Side-chain changes in a minibinder against a Bacillaceae cell division inhibitor

The target is a cell division inhibitor from Bacillaceae.

Target sequence: MDHLVFTYRTHIHAPIETVWNFFSTADNLAKITTFPKVTILTNPSTTKGNTILMKLNFFFLSAHWASVIEDVEAPHFFIDKGEKIPFPFKEWHHKHRFYSLGSQTVMEDIVTFKAWVPSYISKPILTNMFKEREEAIRKEFNNGNSKCKGAT

Starting binder sequence: NAEELKERVKLVKILLIQVAAFLKRAGGDKKRKKKILKIMRALIKIKKELKKQIRELEGEDGVPDD

Predicted starting complex, target first:
């Protein structure tokens, strides 16, 4: 069993409820992701049992990613499991964990995965993916108290 | 088979595009760029190996046909 574990931590300058509401729909992260262009093809809700299908556009090439939301416990975590995932990943189990730290929220991404390539390739790819995700999220929340689709 | 390998080549090309975007976005961070370049070289090698396997399969299957 060659499952690998990758963890990434993002500090977000917003209350946990605001951060949770941002992730309550896949549309919000897709909207702020500039490359690849992400199109959500199905119901984007972060709801237990929902399968989210997305198209990733890399200029003239594309790939599909399908994940099922396996579990949700607002505002603390949700888990998605890859049903169809693009190379280099073969298996994908992703826990999104949130907790308050003073006036900030810490988001932890805990990915348990298998890949078609060795970990010296796959782990730096994940690091760069999540670093760019962190930068996009921080930019979104640095424009004040962000209000997102599905927020109250 | 050759169709499966061709699909993997397409996916490696997609990954190379993403990694090139990471490289562009690294800016002046030399340490990060060096790590990204190492990944790119490894992926280019993988793509070359897959293309070699495709040529071997297609040469075996029907290259003399046409």
């Amino acid at each position: 069993m060659d499952h690998l574990v990758f963890t990434y931590r993002t500090h977000i300058h917003a209350p946990i409820e605001t951060v949770w509401n941002f992730f309550s729909t896949a549309d919000n992260l897709a909207k702020i992701t500039t490359f690849p262009k992400v199109t959500i093809l199905t119901n984007p809700s972060t709801t237990k049992g929902n399968t989210i299908l997305m198209k990733l556009n890399f200029f003239f090439l594309s790939a599909h990613w399908a994940s099922v939301i396996e579990d949700v416990e607002a505002p603390h975590f949700f888990i998605d499991k890859g049903e169809k995932i693009p190379f280099p990943f073969k298996e994908w189990h992703h826990k999104h964990r949130f907790y308050s730290l003073g006036s900030q929220t810490v988001m932890e991404d805990i990915v348990t995965f298998k890949a078609w390539v060795p970990s010296y390739i796959s782990k730096p790819i994940l690091t760069n993916m999540f670093k760019e995700r962190e930068e996009a999220i921080r930019k979104e929340f640095n424009n004040g108290n962000s209000k997102c689709k599905g927020a109250t | 088979n050759a169709e499966e390998l061709k699909e993997r080549v397409k996916l490696v090309k997609i990954l190379l595009i993403q990694v090139a975007a990471f490289l562009k976005r690294a800016g002046g961070d030399k340490k990060r760029k060096k790590k990204i370049l190492k990944i790119m070289r490894a992926l280019i090698k993988i793509k070359k190996e897959l293309k070699k396997q495709i040529r071997e399969l297609e040469g075996e299957d029907g290259v003399p046909d046409d």

All structures and effects on binding described here come from computational prediction, and none has been measured in a laboratory.

The first variant is p.Ala21Val, in helix 1 of the binder, where alanine rests against Phe35 in a target loop. The mutation is predicted to improve binding, and Val21 enters the working design. Valine meets the same target residue, so the gain involves no new partner. Its extra methyl groups probably cover more of the aromatic ring, burying nonpolar surface that alanine leaves open.

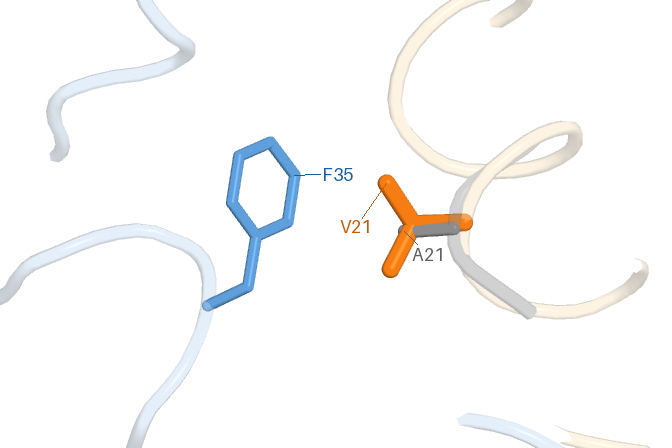
The p.Ala21Val site beside target Phe35, with the old side chain gray, the new one orange and the target blue. The close-ups each come from a single predicted structure, whose polar contacts are dashed; the discussion ignores those that don't recur across predictions.

Next door, p.Phe22Ile replaces a ring that lies against Ile125, Asn128, Met129 and Glu132 on a target helix. This is expected to hurt binding badly, so Phe22 stays. The variant has no reliable predicted placement from which to read new contacts. Isoleucine is hydrophobic too, which suggests that the site needs the reach or flat shape of a ring.

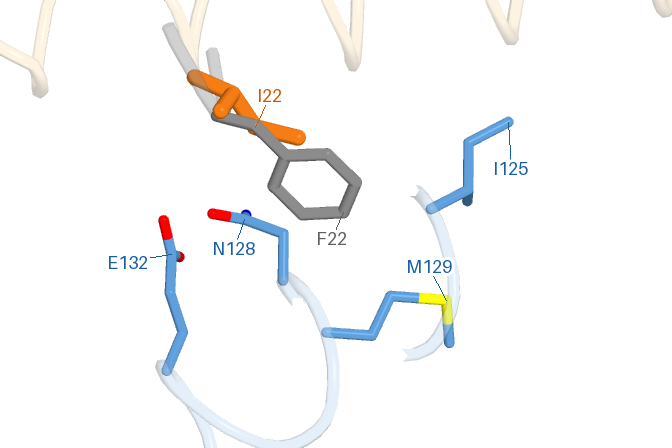
Mutation p.Phe22Ile with target Ile125, Asn128, Met129 and Glu132.

The variant p.Phe22Thr puts a small polar residue in place of the same ring, facing the same target helix. Predicted binding is severely impaired, and the mutation is dropped. Again the arrangement of the complex is uncertain. Threonine and isoleucine both branch next to the backbone, and neither seems able to span the surface that the ring covers.

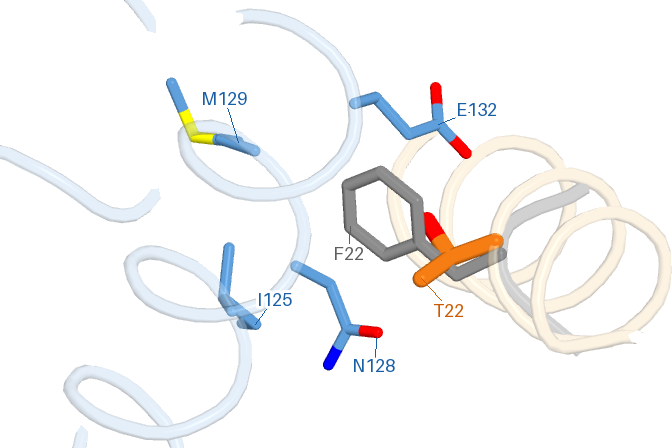
Mutation p.Phe22Thr laid onto the working design's pose, near target Ile125, Asn128, Met129 and Glu132.

With p.Ile17Lys, a charge arrives at a helix 1 position that touches target Phe35, Phe59 and Leu61. The change is expected to hurt greatly, and Ile17 is retained. No dependable complex emerges. A likely reason is that lysine's charged tip would have to shed water among oily side chains that offer no polar partner in return.

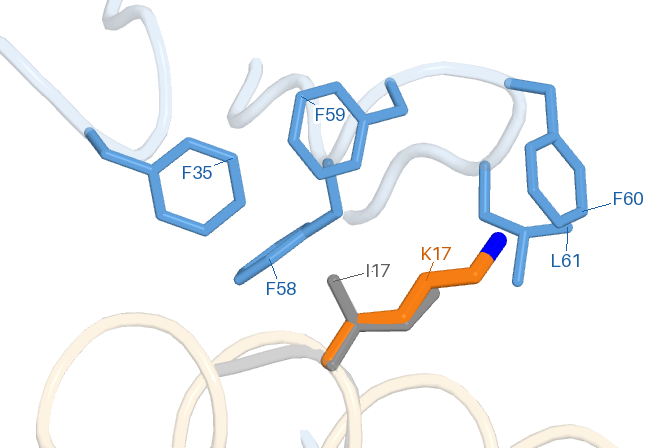
Mutation p.Ile17Lys overlaid on the working design's pose, with target Phe35, Phe58, Phe59, Phe60 and Leu61.

The combination p.Leu11Ala/p.Arg32Glu/p.Ile39Leu/p.Leu43Arg alters both binder helices. In helix 1, Leu11 touches target Phe87. In helix 2, Arg32 hydrogen-bonds to target Asn128 and lies against the like-charged Lys131, while binder Ile39 and Leu43 meet target Pro124 and Ile121, respectively. Together the mutations are predicted to impair binding sharply, and none is kept. The binder cannot be placed with confidence. Losing the hydrogen bond or bringing a charge beside target Ile121 could be costly, but the effects cannot be separated.

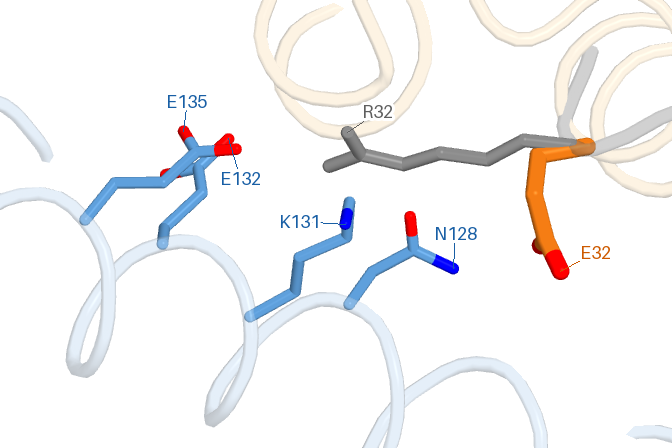
Mutation p.Arg32Glu laid onto the working design's pose, near target Asn128, Lys131, Glu132 and Glu135.

Next comes p.Val21Phe/p.Phe22Val/p.Arg25Glu/p.Leu43Tyr. Binder Val21 touches target Phe35, Phe22 lies along the target helix, and Leu43 meets target Ile121. Binder Arg25, in helix 1, makes a hydrogen bond to target Thr34 and a salt bridge to Glu132. This set is expected to hurt binding a great deal and is discarded.

The binder shifts in the model. Its Phe21 still meets target Phe35, Val22 sits against target Pro124 and Ile125, and Glu25 only grazes target Asn128 and Lys131. Binder Tyr43 reaches target Phe87 and Val117 and hydrogen-bonds to the backbone of Trp116. Elsewhere on the binder, Lys10 and Lys13 gain contact with target Leu61, while Leu15, Gln18 and Arg32 lose interactions. The new contacts apparently do not make up for the arrangement they replace.

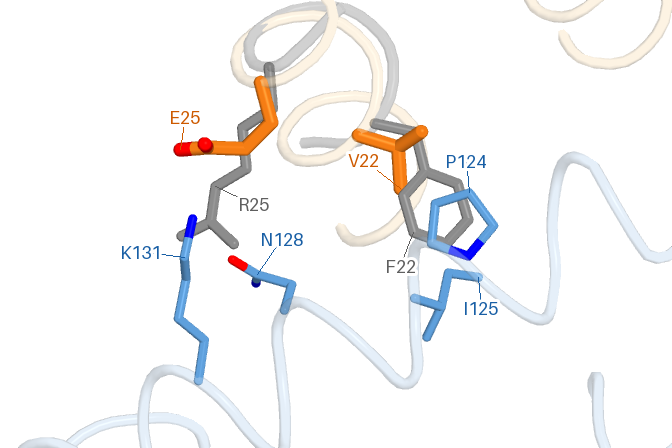
Mutations p.Phe22Val/p.Arg25Glu with target Pro124, Ile125, Asn128 and Lys131, the old binder laid onto the new pose.

In p.Ile14Met/p.Phe22His/p.Ile39Leu/p.Ala42Pro, the helix 1 residues replaced are Ile14, against target Phe58 and Leu61, and Phe22, against the target helix. In helix 2, Ile39 touches target Pro124 and Ala42 touches target Ile121. The variant is predicted to impair binding, leaving the working design unchanged. The binder moves: Met14 has no consistent partner, His22 and Leu39 meet target Phe60, and Pro42 meets target Ile125. The hydrogen bond from binder Arg32 to target Asn128 disappears. Proline lacks the backbone hydrogen that helps hold a helix together and may distort helix 2, though it is not tested alone.

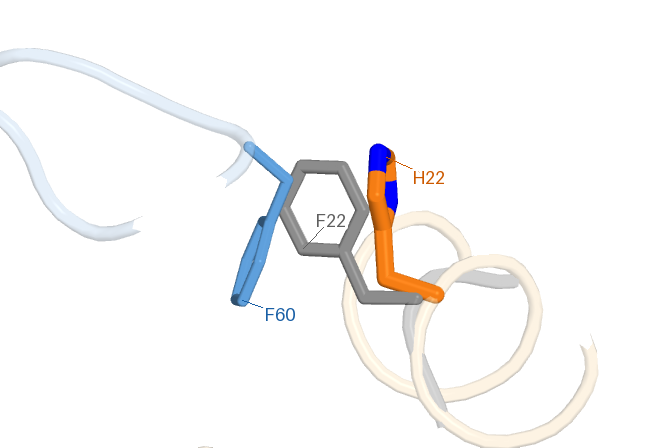
Mutation p.Phe22His beside target Phe60, the old binder laid onto the new pose.

The single mutation p.Arg25Trp removes the arginine that links target Thr34 and Glu132. It is expected to hurt binding substantially, so Arg25 remains. There is no trustworthy pose to inspect. Tryptophan cannot form a salt bridge, however, and its rigid rings are probably a poor substitute for a flexible chain that reaches both a loop and a helix.

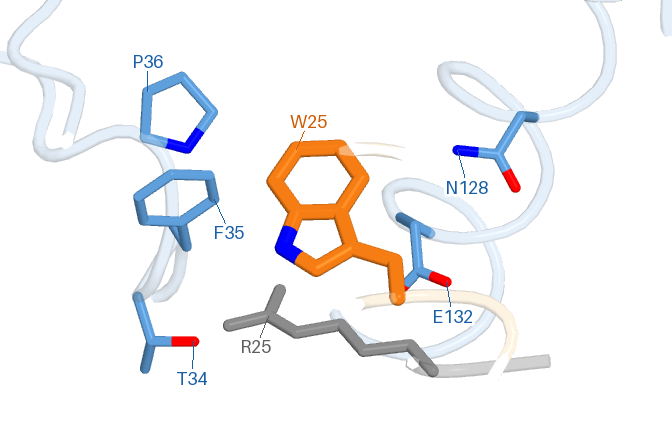
Mutation p.Arg25Trp with target Thr34, Phe35, Pro36, Asn128 and Glu132.

The variant p.Leu11Ser/p.Val12Pro/p.Arg25Lys/p.Leu43Phe changes Leu11 and Val12, both against target Phe87, along with the arginine that binds target Thr34 and Glu132 and the leucine beside target Ile121. A large impairment of binding is predicted, and the set is left behind. Its position on the target is unresolved. Proline within helix 1 is a plausible cause, but a combined result says little about any one member.

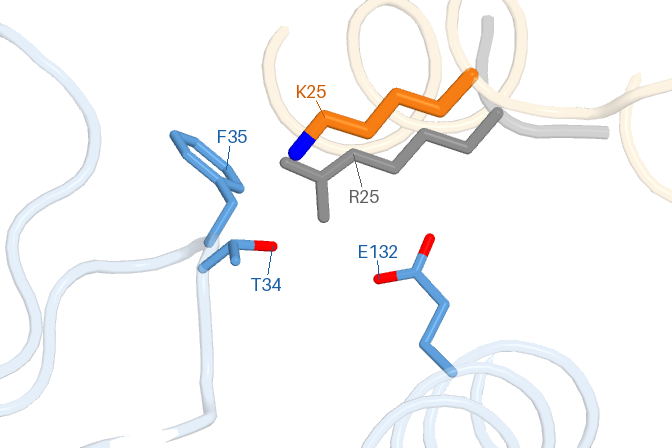
Mutation p.Arg25Lys overlaid on the working design's pose, with target Thr34, Phe35 and Glu132.

In helix 2, p.Ile39Trp enlarges the side chain resting on target Pro124. This is predicted to impair binding heavily and is not adopted. The prediction settles on no credible complex. Where one helix lies against another, room is often limited, and tryptophan may hold the two surfaces apart.

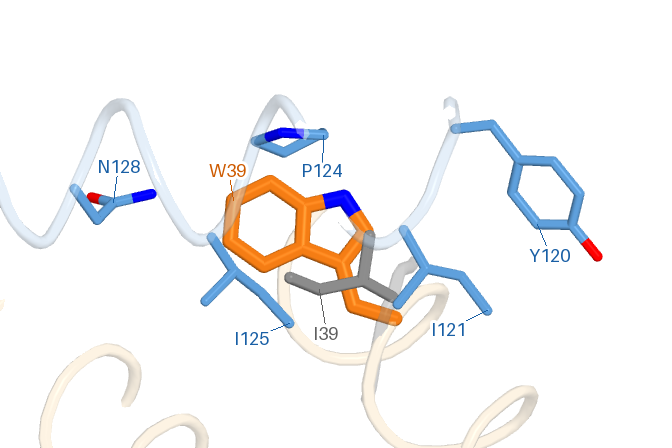
Mutation p.Ile39Trp with target Tyr120, Ile121, Pro124, Ile125 and Asn128.

Now p.Leu11Ser appears alone, replacing the leucine against Phe87 in a target loop. It is expected to help greatly, and Ser11 joins Val21 in the working design. Serine still touches target Phe87, and binder Arg8, about a helical turn away, now lies against that ring too. The smaller residue may let the loop settle closer to the helix. The same mutation was part of a rejected set earlier, which shows how companions can hide a useful change.

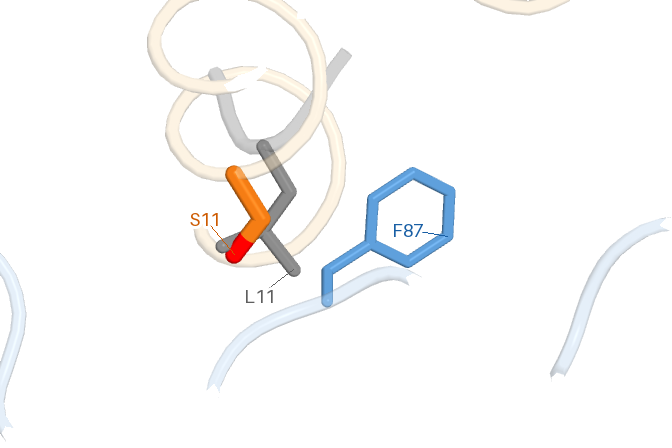
Mutation p.Leu11Ser beside target Phe87.

The mutation p.Ile46Val trims a helix 2 residue that only brushes target Val117. The prediction is that it hurts binding, so the working design is unchanged. Valine makes only glancing contact, now with target Phe87. Such marginal contacts do not explain the loss.

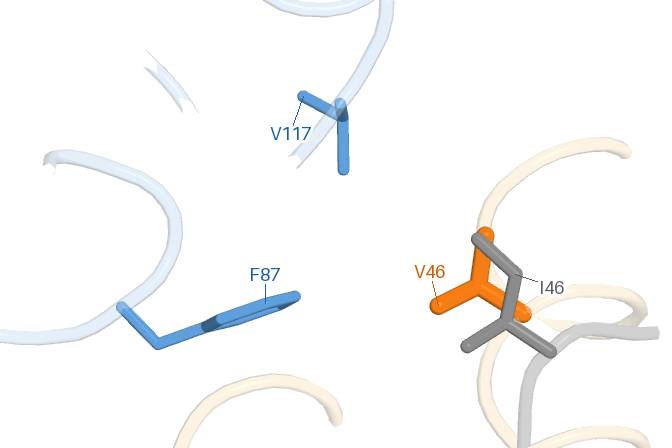
Mutation p.Ile46Val with target Phe87 and Val117.

Back in helix 1, p.Ile14Met replaces the isoleucine lying on target strand residues Phe58 and Leu61. It is predicted to impair binding and is set aside. Methionine keeps those partners and extends to target Ser62 and Ala63, while binder Ile17 gains contact with target Phe58. The wider contact does not account for the outcome, although holding a flexible methionine still may carry a cost.

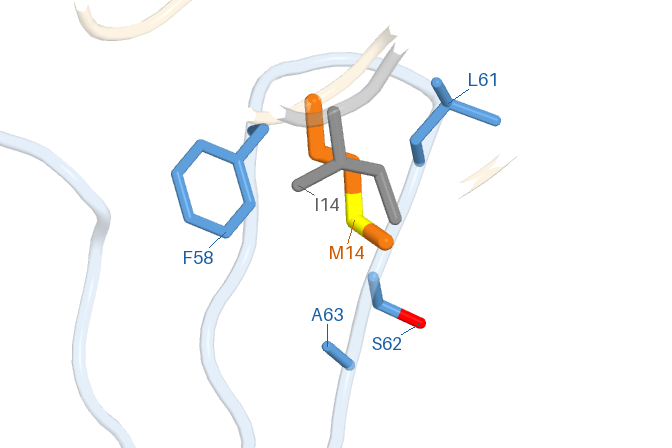
Mutation p.Ile14Met with target Phe58, Leu61, Ser62 and Ala63.

With p.Ile39Leu, the branch point moves in a side chain that now touches target Ile121, Pro124 and Ile125. Binding is expected to stay about the same, and the working design keeps isoleucine. Leucine meets the same residues, suggesting that this patch accepts either shape at a similar size and hydrophobicity.

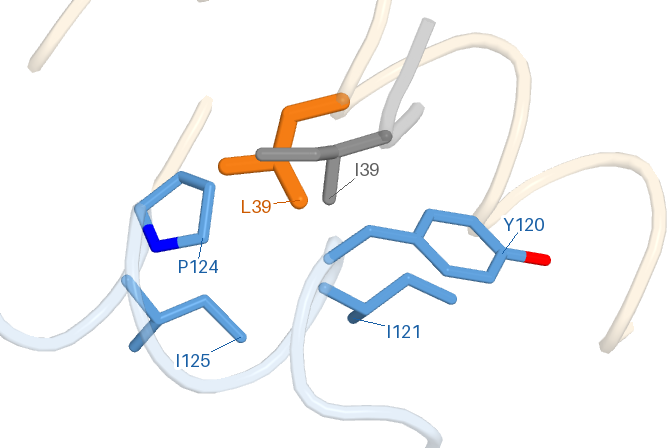
Mutation p.Ile39Leu with target Tyr120, Ile121, Pro124 and Ile125.

One turn along helix 2, p.Leu43Trp replaces a leucine in light contact with target Phe87 and Ile121. The mutation is expected to hurt severely, and Leu43 stays. No reliable bound arrangement is found. Light contact need not mean spare room, and tryptophan may crowd either the target or the binder's own neighbouring helix.

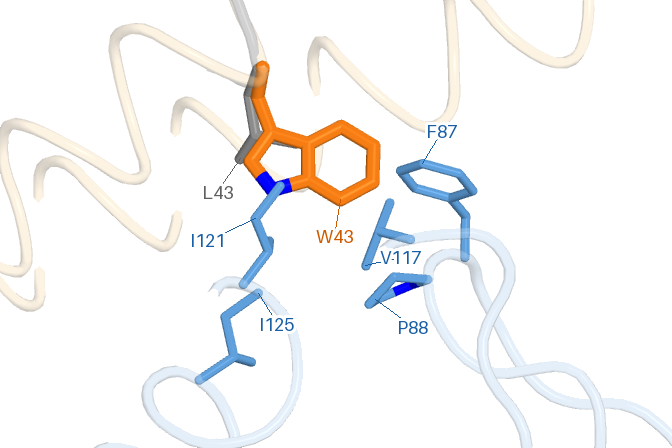
Mutation p.Leu43Trp laid onto the working design's pose, near target Phe87, Pro88, Val117, Ile121 and Ile125.

The variant p.Ile14Met/p.Gln18Leu/p.Ile39Leu/p.Ile46Val combines three familiar mutations with a change at Gln18, a helix 1 residue against target Phe35 and Phe58. Beforehand, binder Ile14 touches target Phe58 and Leu61, Ile39 covers target Ile121, Pro124 and Ile125, and Ile46 skims target Val117. The combination is predicted to improve binding, and all four mutations enter the working design.

Binder Leu18 and Leu39 keep their predecessors' partners, Met14 adds target Ser62 and Ala63, and Val46 now sits against target Phe87 and Val117. Binder Lys10 gains target Leu61, while binder Leu15 loses target Phe87. Leucine plausibly suits its aromatic neighbours better than a polar glutamine does, and the other three mutations were neutral or harmful singly. Still, p.Gln18Leu is not tested alone, so the gain may depend on the combination.

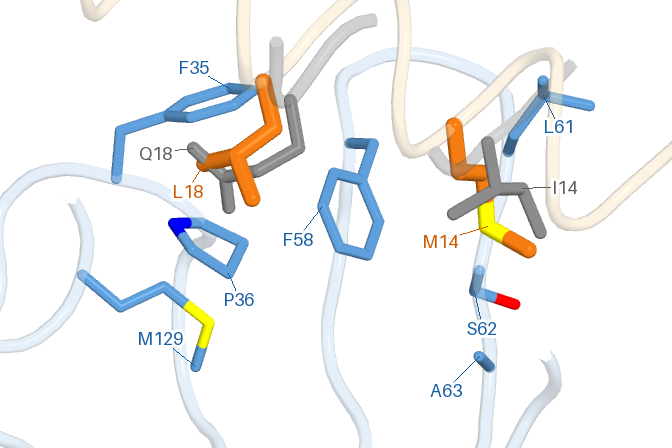
Mutations p.Ile14Met/p.Gln18Leu with target Phe35, Pro36, Phe58, Leu61, Ser62, Ala63 and Met129.

Taken alone, p.Phe22His exchanges the ring that now contacts target Asn128, Met129 and Glu132. Predicted binding is essentially unchanged, and Phe22 is retained. Histidine keeps target Asn128 and Glu132 but loses Met129. Set beside the isoleucine and threonine results, this suggests that a flat ring matters more here than hydrophobicity, although those variants came from an earlier working design.

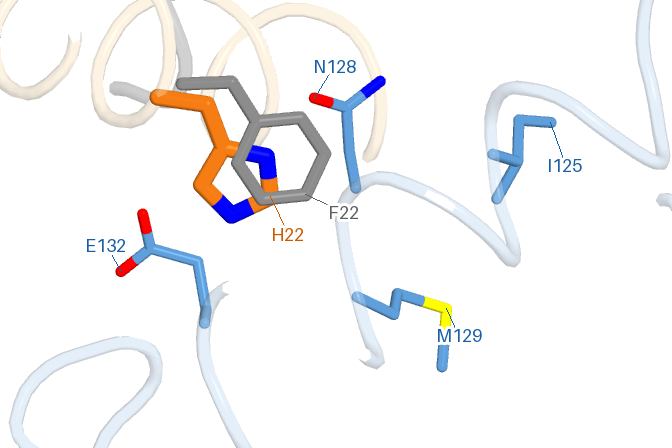
Mutation p.Phe22His with target Ile125, Asn128, Met129 and Glu132.

The mutation p.Leu39Ser shortens the side chain covering target Ile121, Pro124 and Ile125 and makes it polar. It is predicted to impair binding strongly, so Leu39 stays. Serine makes only faint contact with target Tyr120, Ile121 and Pro124, probably leaving the hydrophobic patch poorly covered. The same substitution was favored at binder position 11, so its value depends on the surroundings.

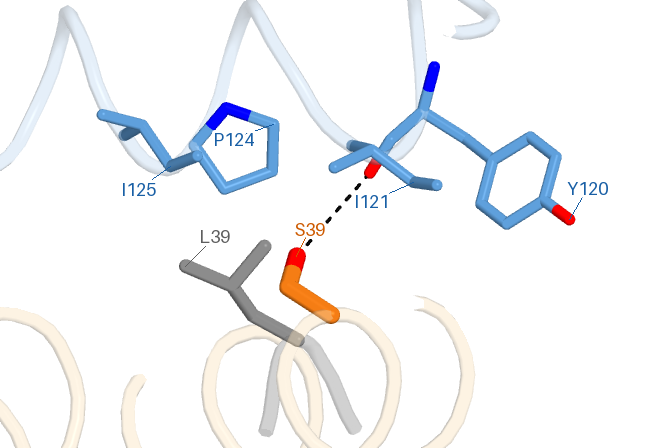
Mutation p.Leu39Ser with target Tyr120, Ile121, Pro124 and Ile125.

The best design overall carries p.Leu11Ser/p.Ile14Met/p.Gln18Leu/p.Ala21Val/p.Ile39Leu/p.Ile46Val and is predicted to bind far better than the starting binder.

Final binder sequence: NAEELKERVKSVKMLLILVAVFLKRAGGDKKRKKKILKLMRALIKVKKELKKQIRELEGEDGVPDD

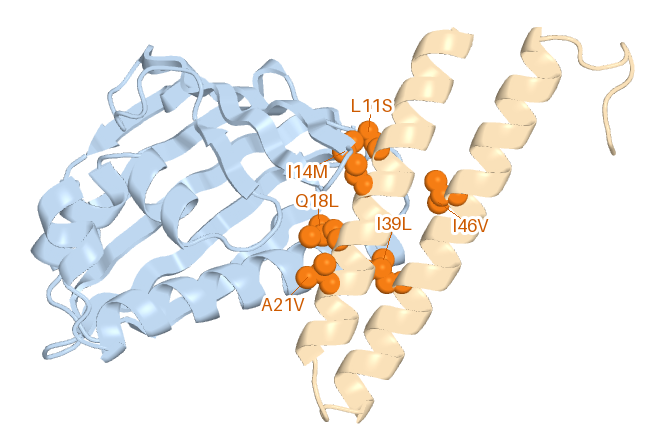
The whole final complex, with the target pale blue, the binder pale orange and side chains that differ from the start as orange spheres.

Against this target, the predictions favor a nonpolar face on binder helix 1, where positions 14, 17, 18 and 21 cover target Phe35, Phe58, Phe59 and Leu61. Valine is preferred to alanine at 21, and isoleucine to lysine at 17. Binder Met14 and Leu18, like Val46 on helix 2, are supported only in combination. Beside target Phe87, a small serine at binder position 11 is strongly preferred to leucine.

Along the target helix, the predictions favor a flat ring at binder position 22, either phenylalanine or histidine, and arginine at 25 to reach target Thr34 and Glu132. Binder Arg32 also bonds to target Asn128 and Glu132 in the final model, though its contribution is never isolated. Position 39 does best with a medium hydrophobic residue, leucine or isoleucine, over target Ile121, Pro124 and Ile125. The changes to avoid are lysine at 17, isoleucine or threonine at 22, serine at 39, and tryptophan at 25, 39 or 43. Proline within either helix is also suspect, though it appears only alongside other mutations.